User: The target is a DUF1934 domain-containing protein from Mycoplasmatota.

Target sequence: MRVKFSSLIKSPQSEDQKIAFESKLEKEEEISIDTQEPFTSYTFTNPENKGVLRIEIYNNKALLITEFSTIVLDKEQKHTIEYNTTYGQMFLESSLQLLSKTENEVNIHYSLYTLKGELVGQYFVVLEIEN

Starting nanobody, with both chains numbered sequentially: QVQLAETGGGLVQPGGARTLSCAASESNFSVLIMGWYRQAPGKPRELVAEIDLNDGTSYGDSLKGRFTISRDNAANTVNLQMNNLAPEDTALYYCNAIKILPTSELDYWGQGTQVTVSS

Modelled complex:
């Protein structure tokens, strides 16, 4: 099973940026130990930097999990995100605009803000599932 | 791609002050993590100061109080005010920026500006 990952990134006063790659996909249907919620996990590696990305899709929320952060995306509320850099930690606020999932495609549109409410970026993430 | 340009280096007398500035031609610094690093000949590069997306600041050991990092929204620059300079502050000073991506970070570096504290 394979995935085509892409993210379009829109930042204030900057040109749009796109990240795209194809990777081997580990897809599992799981149940959260903590909340007993069912979810689908998508685990794959960015071939450019060897970083592991894990995306968990629930009914009304998504988690984007990397070594730097766990971005919590919730249709009903914003979340404070701890982002860990090589220089220290900082906090951002997430906002989910769109979450959709089909058998072969996942779409996640979200924004990150500073704690003062300034837009850091808008992110348009697509997973295309092959097989 | 972020391109960084440092200005403000030069020769300064001991006890003097100097402000370094960093600008990007195509990016708003208020949405980047910005930092200053320095490297003296024969020494490793070290953190001088950084300012995060919430304007939280960090400094290298023993530099807090003498050095201050700030954003200048009117000039779209990130500045390093250096006070009470001593010969051990002689180094090549680099501007650094970090852009957050969904799966990674991108680091950008300037070419550096030389600060020389005369004996």
């Amino acid at each position: 099973m394979r995935v085509k990952f892409s993210s379009l990134i829109k930042s204030p006063q900057s040109e749009d940026q796109k990240i795209a790659f194809e990777s081997k996909l580990e897809k599992e249907e799981e149940i959260s130990i903590d909340t007993q919620e069912p979810f689908t996990s998508y685990t794959f590696t960015n071939p450019e930097n060897k970083g592991v990305l894990r995306i968990e899709i629930y009914n009304n929320k998504a988690l984007l999990i990397t070594e730097f952060s766990t971005i919590v995306l919730d249709k009903e509320q914003k979340h404070t995100i701890e982002y860990n850099t090589t220089y220290g930690q900082m906090f951002l606020e997430s906002s989910l605009q769109l979450l959709s999932k089909t058998e072969n495609e996942v779409n996640i549109h979200y924004s990150l803000y500073t704690l003062k409410g300034e837009l850091v970026g808008q992110y348009f993430v697509v997973l295309e599932i092959e097989n | 791609q972020v391109q960084l340009a440092e200005t403000g280096g030069g020769l300064v007398q001991p006890g003097g002050a100097r402000t370094l500035s960093c600008a990007a031609s195509e990016s708003n610094f208020s949405v980047l993590i910005m930092g200053w690093y320095r490297q003296a000949p024969g020494k490793p590069r070290e953190l001088v100061a950084e300012i995060d997306l919430n304007d939280g600041t960090s400094y290298g050991d023993s530099l807090k109080g003498r050095f201050t990092i700030s954003r200048d929204n009117a000039a779209n620059t990130v500045n390093l005010q250096m006070n009470n300079l001593a010969p051990e502050d002689t180094a090549l000073y680099y501007c650094n920026a970090i852009k957050i991506l969904p799966t990674s970070e991108l680091d950008y570096w300037g070419q550096g500006t030389q600060v020389t504290v005369s004996s």

Expert: Every structure and binding change here is a computational prediction, not an observation.

User: The first step is N54F. The binder's N54, in CDR2, hydrogen-bonds to the backbone of target F91 and L115 and rests against L115. Is the variant predicted to bind weaker than the starting design, or stronger?

Expert: Much weaker, most likely. No reliable pose emerges. Phenylalanine has no amide to bond with that backbone, so an anchor is probably lost.

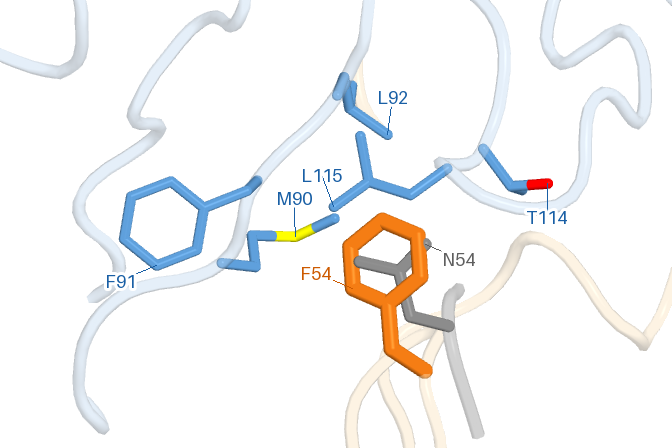
N54F near target F91 and L115, with the old side chain gray, the new one orange and target residues blue. Here and below, any dashes link polar atoms that lie close in one sampled model; some don't hold up in repeat predictions, and the text doesn't count them.

User: In CDR3, the binder's S104 makes a backbone hydrogen bond to target Y83. If we make S104M, do we lose predicted affinity?

Expert: No, we gain a lot in the prediction, and this becomes the running best. M104 lies against target I19, while the binder's E105 now hydrogen-bonds to Y83. Methionine probably covers greasy surface that serine cannot reach.

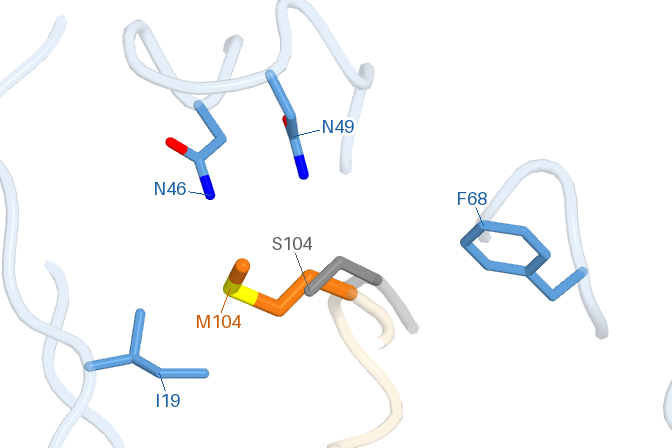
S104M with target I19, N46 and F68.

User: The binder's K99 lies along target Q17 and hydrogen-bonds to it. True or false: K99Y would boost computed affinity.

Expert: False; predicted affinity drops sharply. Tyrosine keeps Q17 and adds a hydrogen bond to target S11, but binder I100 loses target M90 and binder E105 loses target Y83. The ring may push CDR3 out of position.

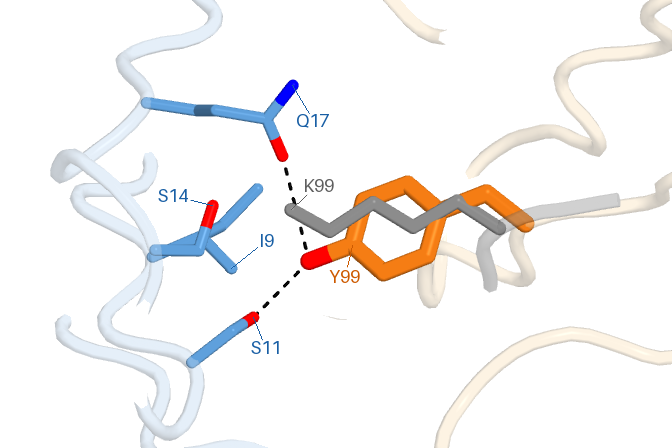
K99Y with target S11 and Q17.

User: The binder's P102 sits against target I71, Y110 and Y123. Is modelled binding worse or better with P102D?

Expert: Neither; it is predicted to be about unchanged, so proline stays. Aspartate keeps Y123 and hydrogen-bonds to target S7, which may offset the lost packing.

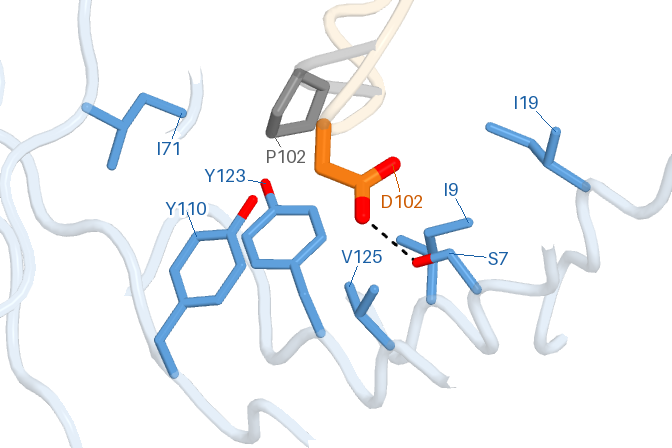
P102D with target S7, Y110 and Y123.

User: The binder's E105 touches target F68 and Y83 and hydrogen-bonds to the latter. Sort E105S into one of three predicted bins: stronger binder, weaker binder, or no change.

Expert: A much weaker binder, as modelled. Serine only grazes F68 and appears too short to reach Y83.

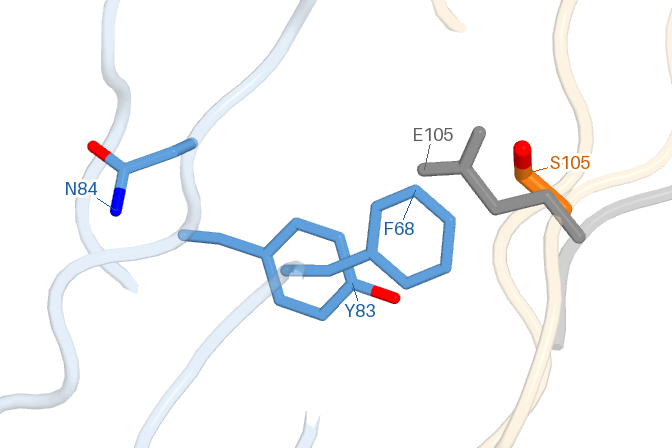
E105S with target F68 and Y83.

User: Back at the binder's N54, which bonds to the backbone of target F91 and L115, is N54Q expected to bind weaker than the running best, or stronger?

Expert: Far weaker, most likely, and the complex cannot be placed with confidence. Glutamine keeps the amide but adds a carbon, suggesting that reach matters as well as chemistry.

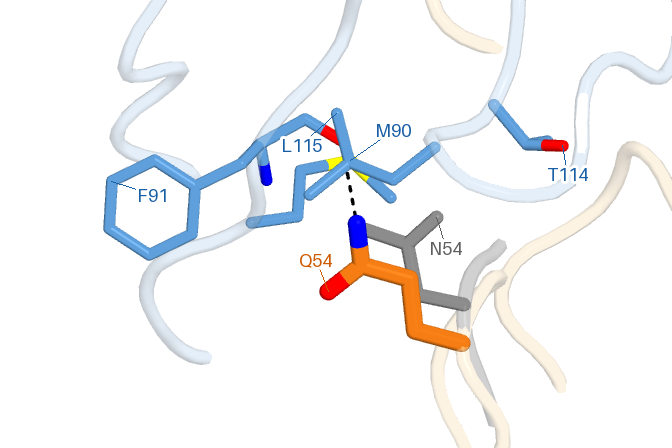
N54Q with target F91 and L115.

User: If we make P102Q, replacing the binder's proline against target I71, Y110 and Y123, do we lose computed affinity?

Expert: Yes, predicted affinity falls. Glutamine keeps Y123 and hydrogen-bonds to target S7 and Y110, but binder E105 lets go of target Y83. Since aspartate was tolerated, the longer side chain is a likelier culprit than polarity.

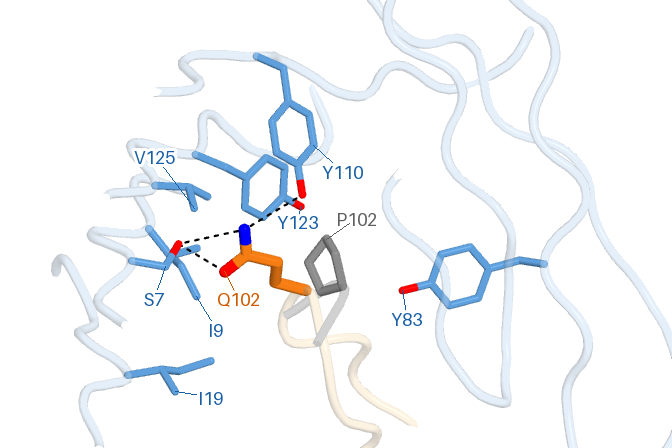
P102Q with target S7, Y110 and Y123.

User: True or false: N54L, replacing the binder's amide that bonds to the backbone of target F91 and L115, would boost predicted affinity.

Expert: False; computed affinity goes far down, again without a trustworthy pose. Leucine is near asparagine's size but cannot form those bonds. The site seems to need a side chain both short and polar.

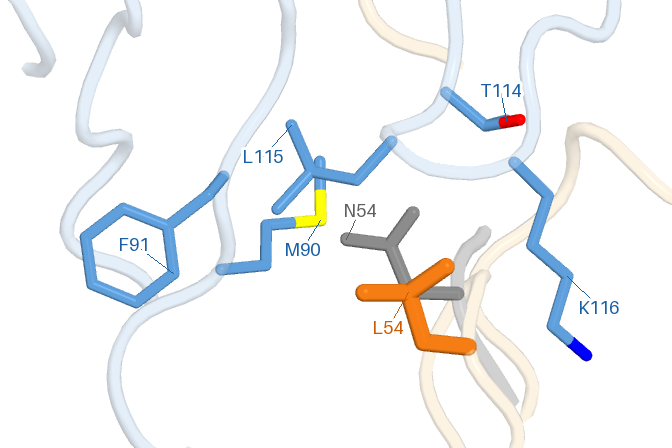
N54L with target F91, L115 and K116.

User: In CDR1, the binder's V31 contacts target P12 and V120. Is computed binding worse or better with V31L?

Expert: Much worse, by prediction. Leucine keeps V120 but loses P12, and several CDR3 contacts go too, including binder E105's bond to target Y83. Valine's compact shape may seat the loops better.

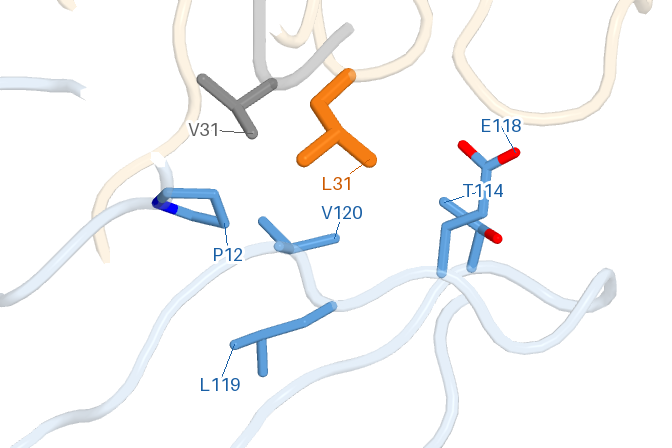
V31L with target P12 and V120.

User: The binder's L53, in CDR2, nestles against target M90 and V120. Sort L53F by its predicted effect: stronger binder, weaker binder, or no change.

Expert: A far weaker binder is expected. With no dependable pose the cause is uncertain, but the rigid ring may not fit where leucine does.

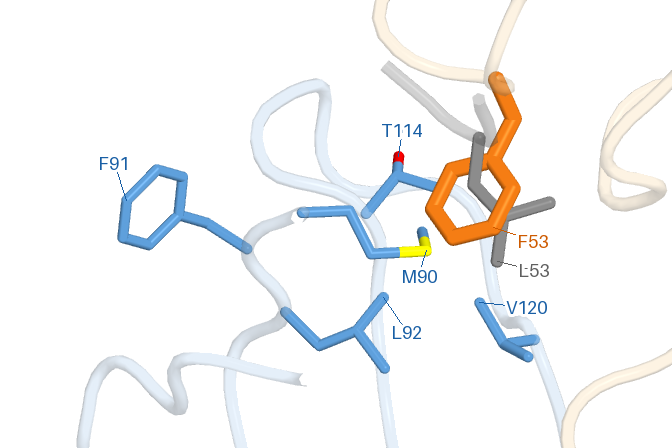
Binder L53F with target M90, L92 and V120.

User: The binder's L101 lies on target I9 and I19. Is L101Y predicted to bind weaker than the running best, or stronger?

Expert: Weaker, most likely. Tyrosine keeps both isoleucines and adds packing and a hydrogen bond with target Q17, while binder K99 stops packing there. The two may compete for Q17.

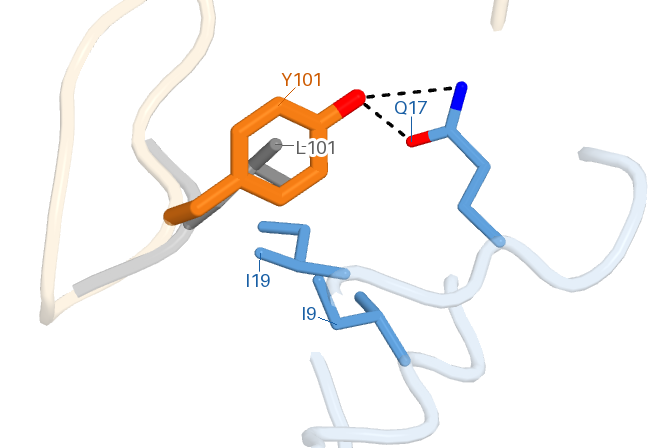
L101Y with target I9, Q17 and I19.

User: If we make L53E, changing the binder's leucine against target M90 and V120, do we lose modelled affinity?

Expert: Yes, predicted affinity falls steeply, and no convincing pose is found. A charge is probably costly on this greasy patch. Taken with phenylalanine, that suggests both shape and hydrophobicity matter.

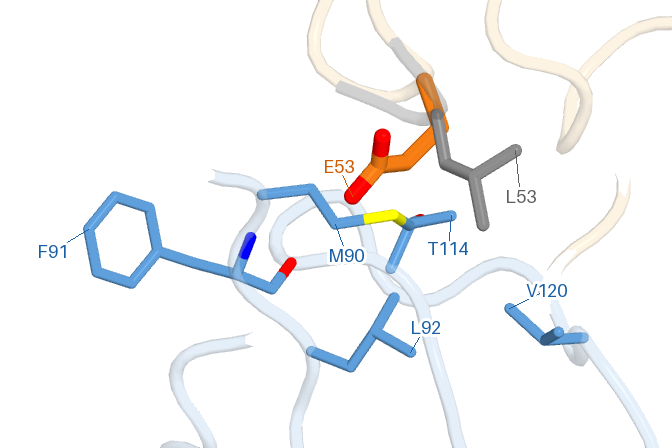
Binder L53E with target M90, L92 and V120.

User: The binder's T103 touches the target's F5 and L53. True or false: T103L would boost computed affinity.

Expert: True, predicted affinity goes up, and T103L joins S104M in the running best. Leucine keeps both contacts and also reaches target I55, L64 and T66. It probably fills a hydrophobic pocket that threonine left partly empty.

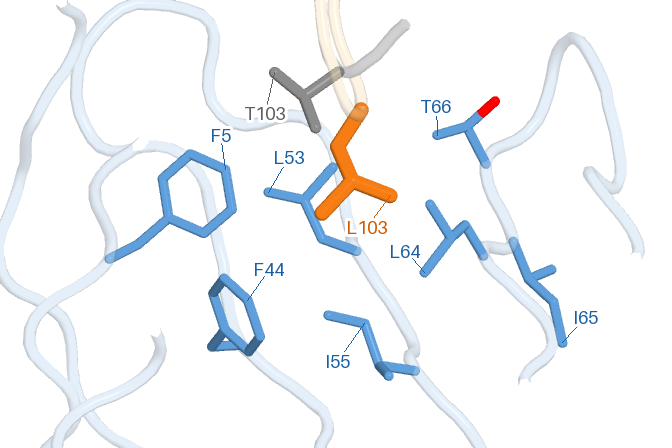
T103L with target F5, L53, I55, L64 and T66.

User: The binder's L103 now meets target F5, L53, I55, L64 and T66. Is predicted binding worse or better with L103W?

Expert: Far worse in the model. Tryptophan loses I55 and L64, and some CDR1 and CDR2 contacts disappear. It seems too bulky to enter as deeply as leucine.

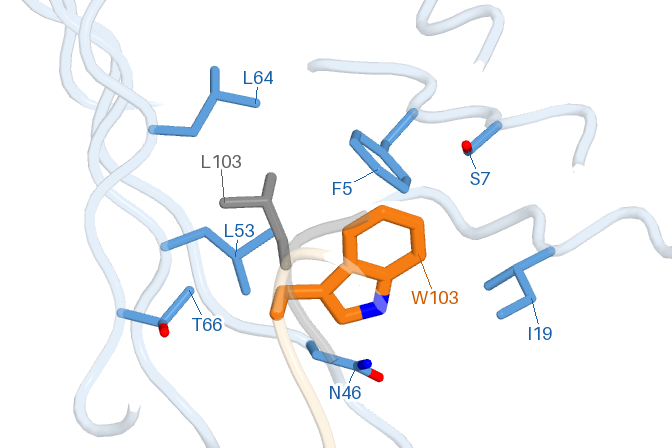
L103W with target F5, L53, L64 and T66.

User: Sort V31Y, at the binder's valine against target P12 and V120, by its expected effect: stronger binder, weaker binder, or no change.

Expert: A weaker binder, in the prediction. Tyrosine keeps both partners and adds target L119, so the contacts do not explain the loss. Both larger residues tried here trail valine, though not in order of size.

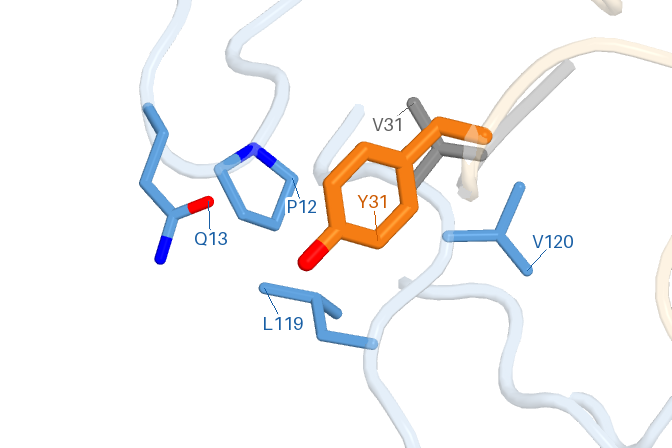
V31Y with target P12, L119 and V120.

User: The binder's M34, in CDR1, makes no lasting contact with the target. Is M34L expected to bind weaker than the running best, or stronger?

Expert: Stronger, most likely, so it joins the running best. Leucine makes no lasting contact either, but binder L103 gains target F44 and binder K99 packs along target Q17 again, while binder N28 loses its bond to target Q13. The effect is presumably indirect, perhaps through packing inside the nanobody.

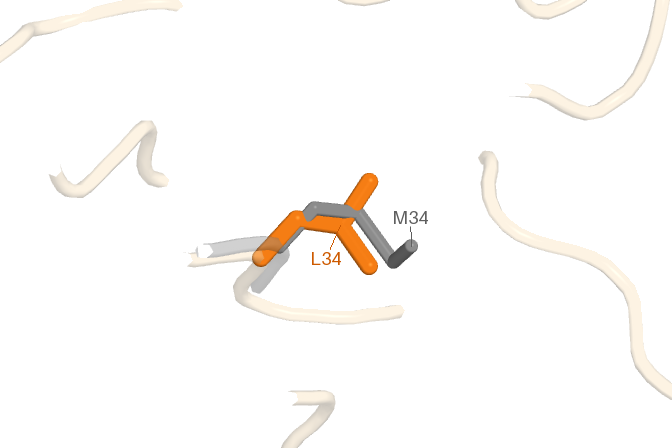
M34L, with no target residue close enough to be drawn.

User: The binder's K99 now hydrogen-bonds to target S11 and Q17 and lies along Q17. If we make K99T, do we lose computed affinity?

Expert: Yes, predicted affinity falls heavily. Threonine has no stable hold on the target, and binder N28 and V31 lose contacts too. Given the tyrosine result, this site seems to suit a long, flexible polar side chain.

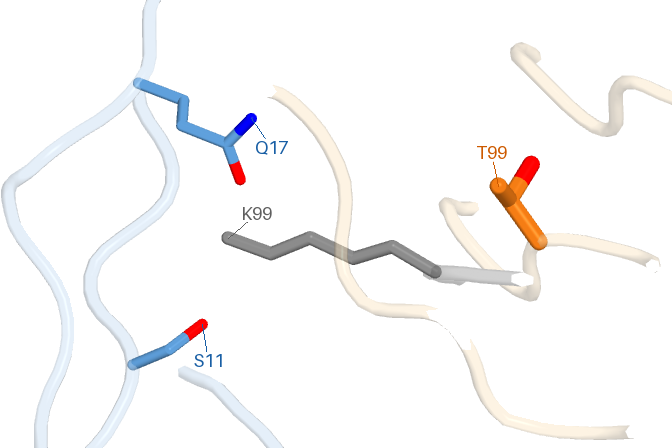
K99T with target S11 and Q17.

User: Which design is best overall, and what does this target want from a binder?

Expert: The best is M34L+T103L+S104M, predicted to bind far more strongly than the start, with a confidently modelled interface.

Final sequence: QVQLAETGGGLVQPGGARTLSCAASESNFSVLILGWYRQAPGKPRELVAEIDLNDGTSYGDSLKGRFTISRDNAANTVNLQMNNLAPEDTALYYCNAIKILPLMELDYWGQGTQVTVSS

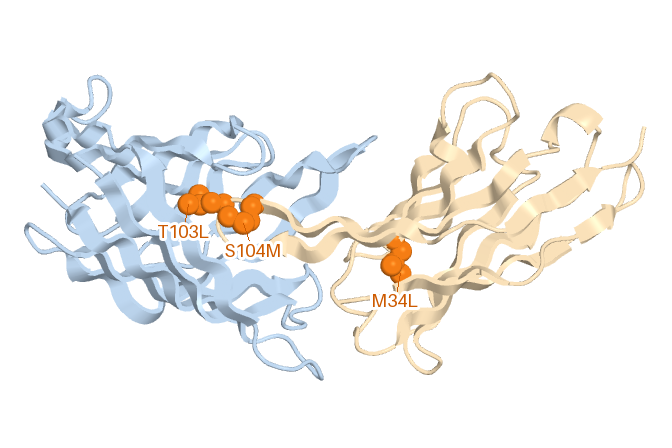
The final complex, with the target pale blue, the binder pale orange and the side chains that differ from the start as orange spheres.

The predictions favor a CDR3 that lays medium-sized hydrophobic side chains on the target's strands. Binder L103 fills the pocket of target F5, F44, L53, I55, L64 and T66, binder M104 covers target I19 and F21, and binder L101 lies on target I9 and I19. Binder position 102 accepts proline or aspartate more readily than glutamine. Long polar side chains flank this stretch, with binder K99 reaching target S11 and Q17, and binder E105 reaching target Y83.

Outside CDR3, they favor the binder's N54 for the backbone of target F91 and L115, its L53 for target M90, L92 and V120, and its compact V31 for target P12 and V120. Away from the interface, leucine is preferred to methionine at binder position 34.

They argue against aromatic rings at binder positions 31, 53, 54, 99, 101 and 103, a negative charge at 53, and shortening 99 or 105. An added hydrogen bond does not guarantee stronger predicted binding, especially when neighboring residues lose their hold.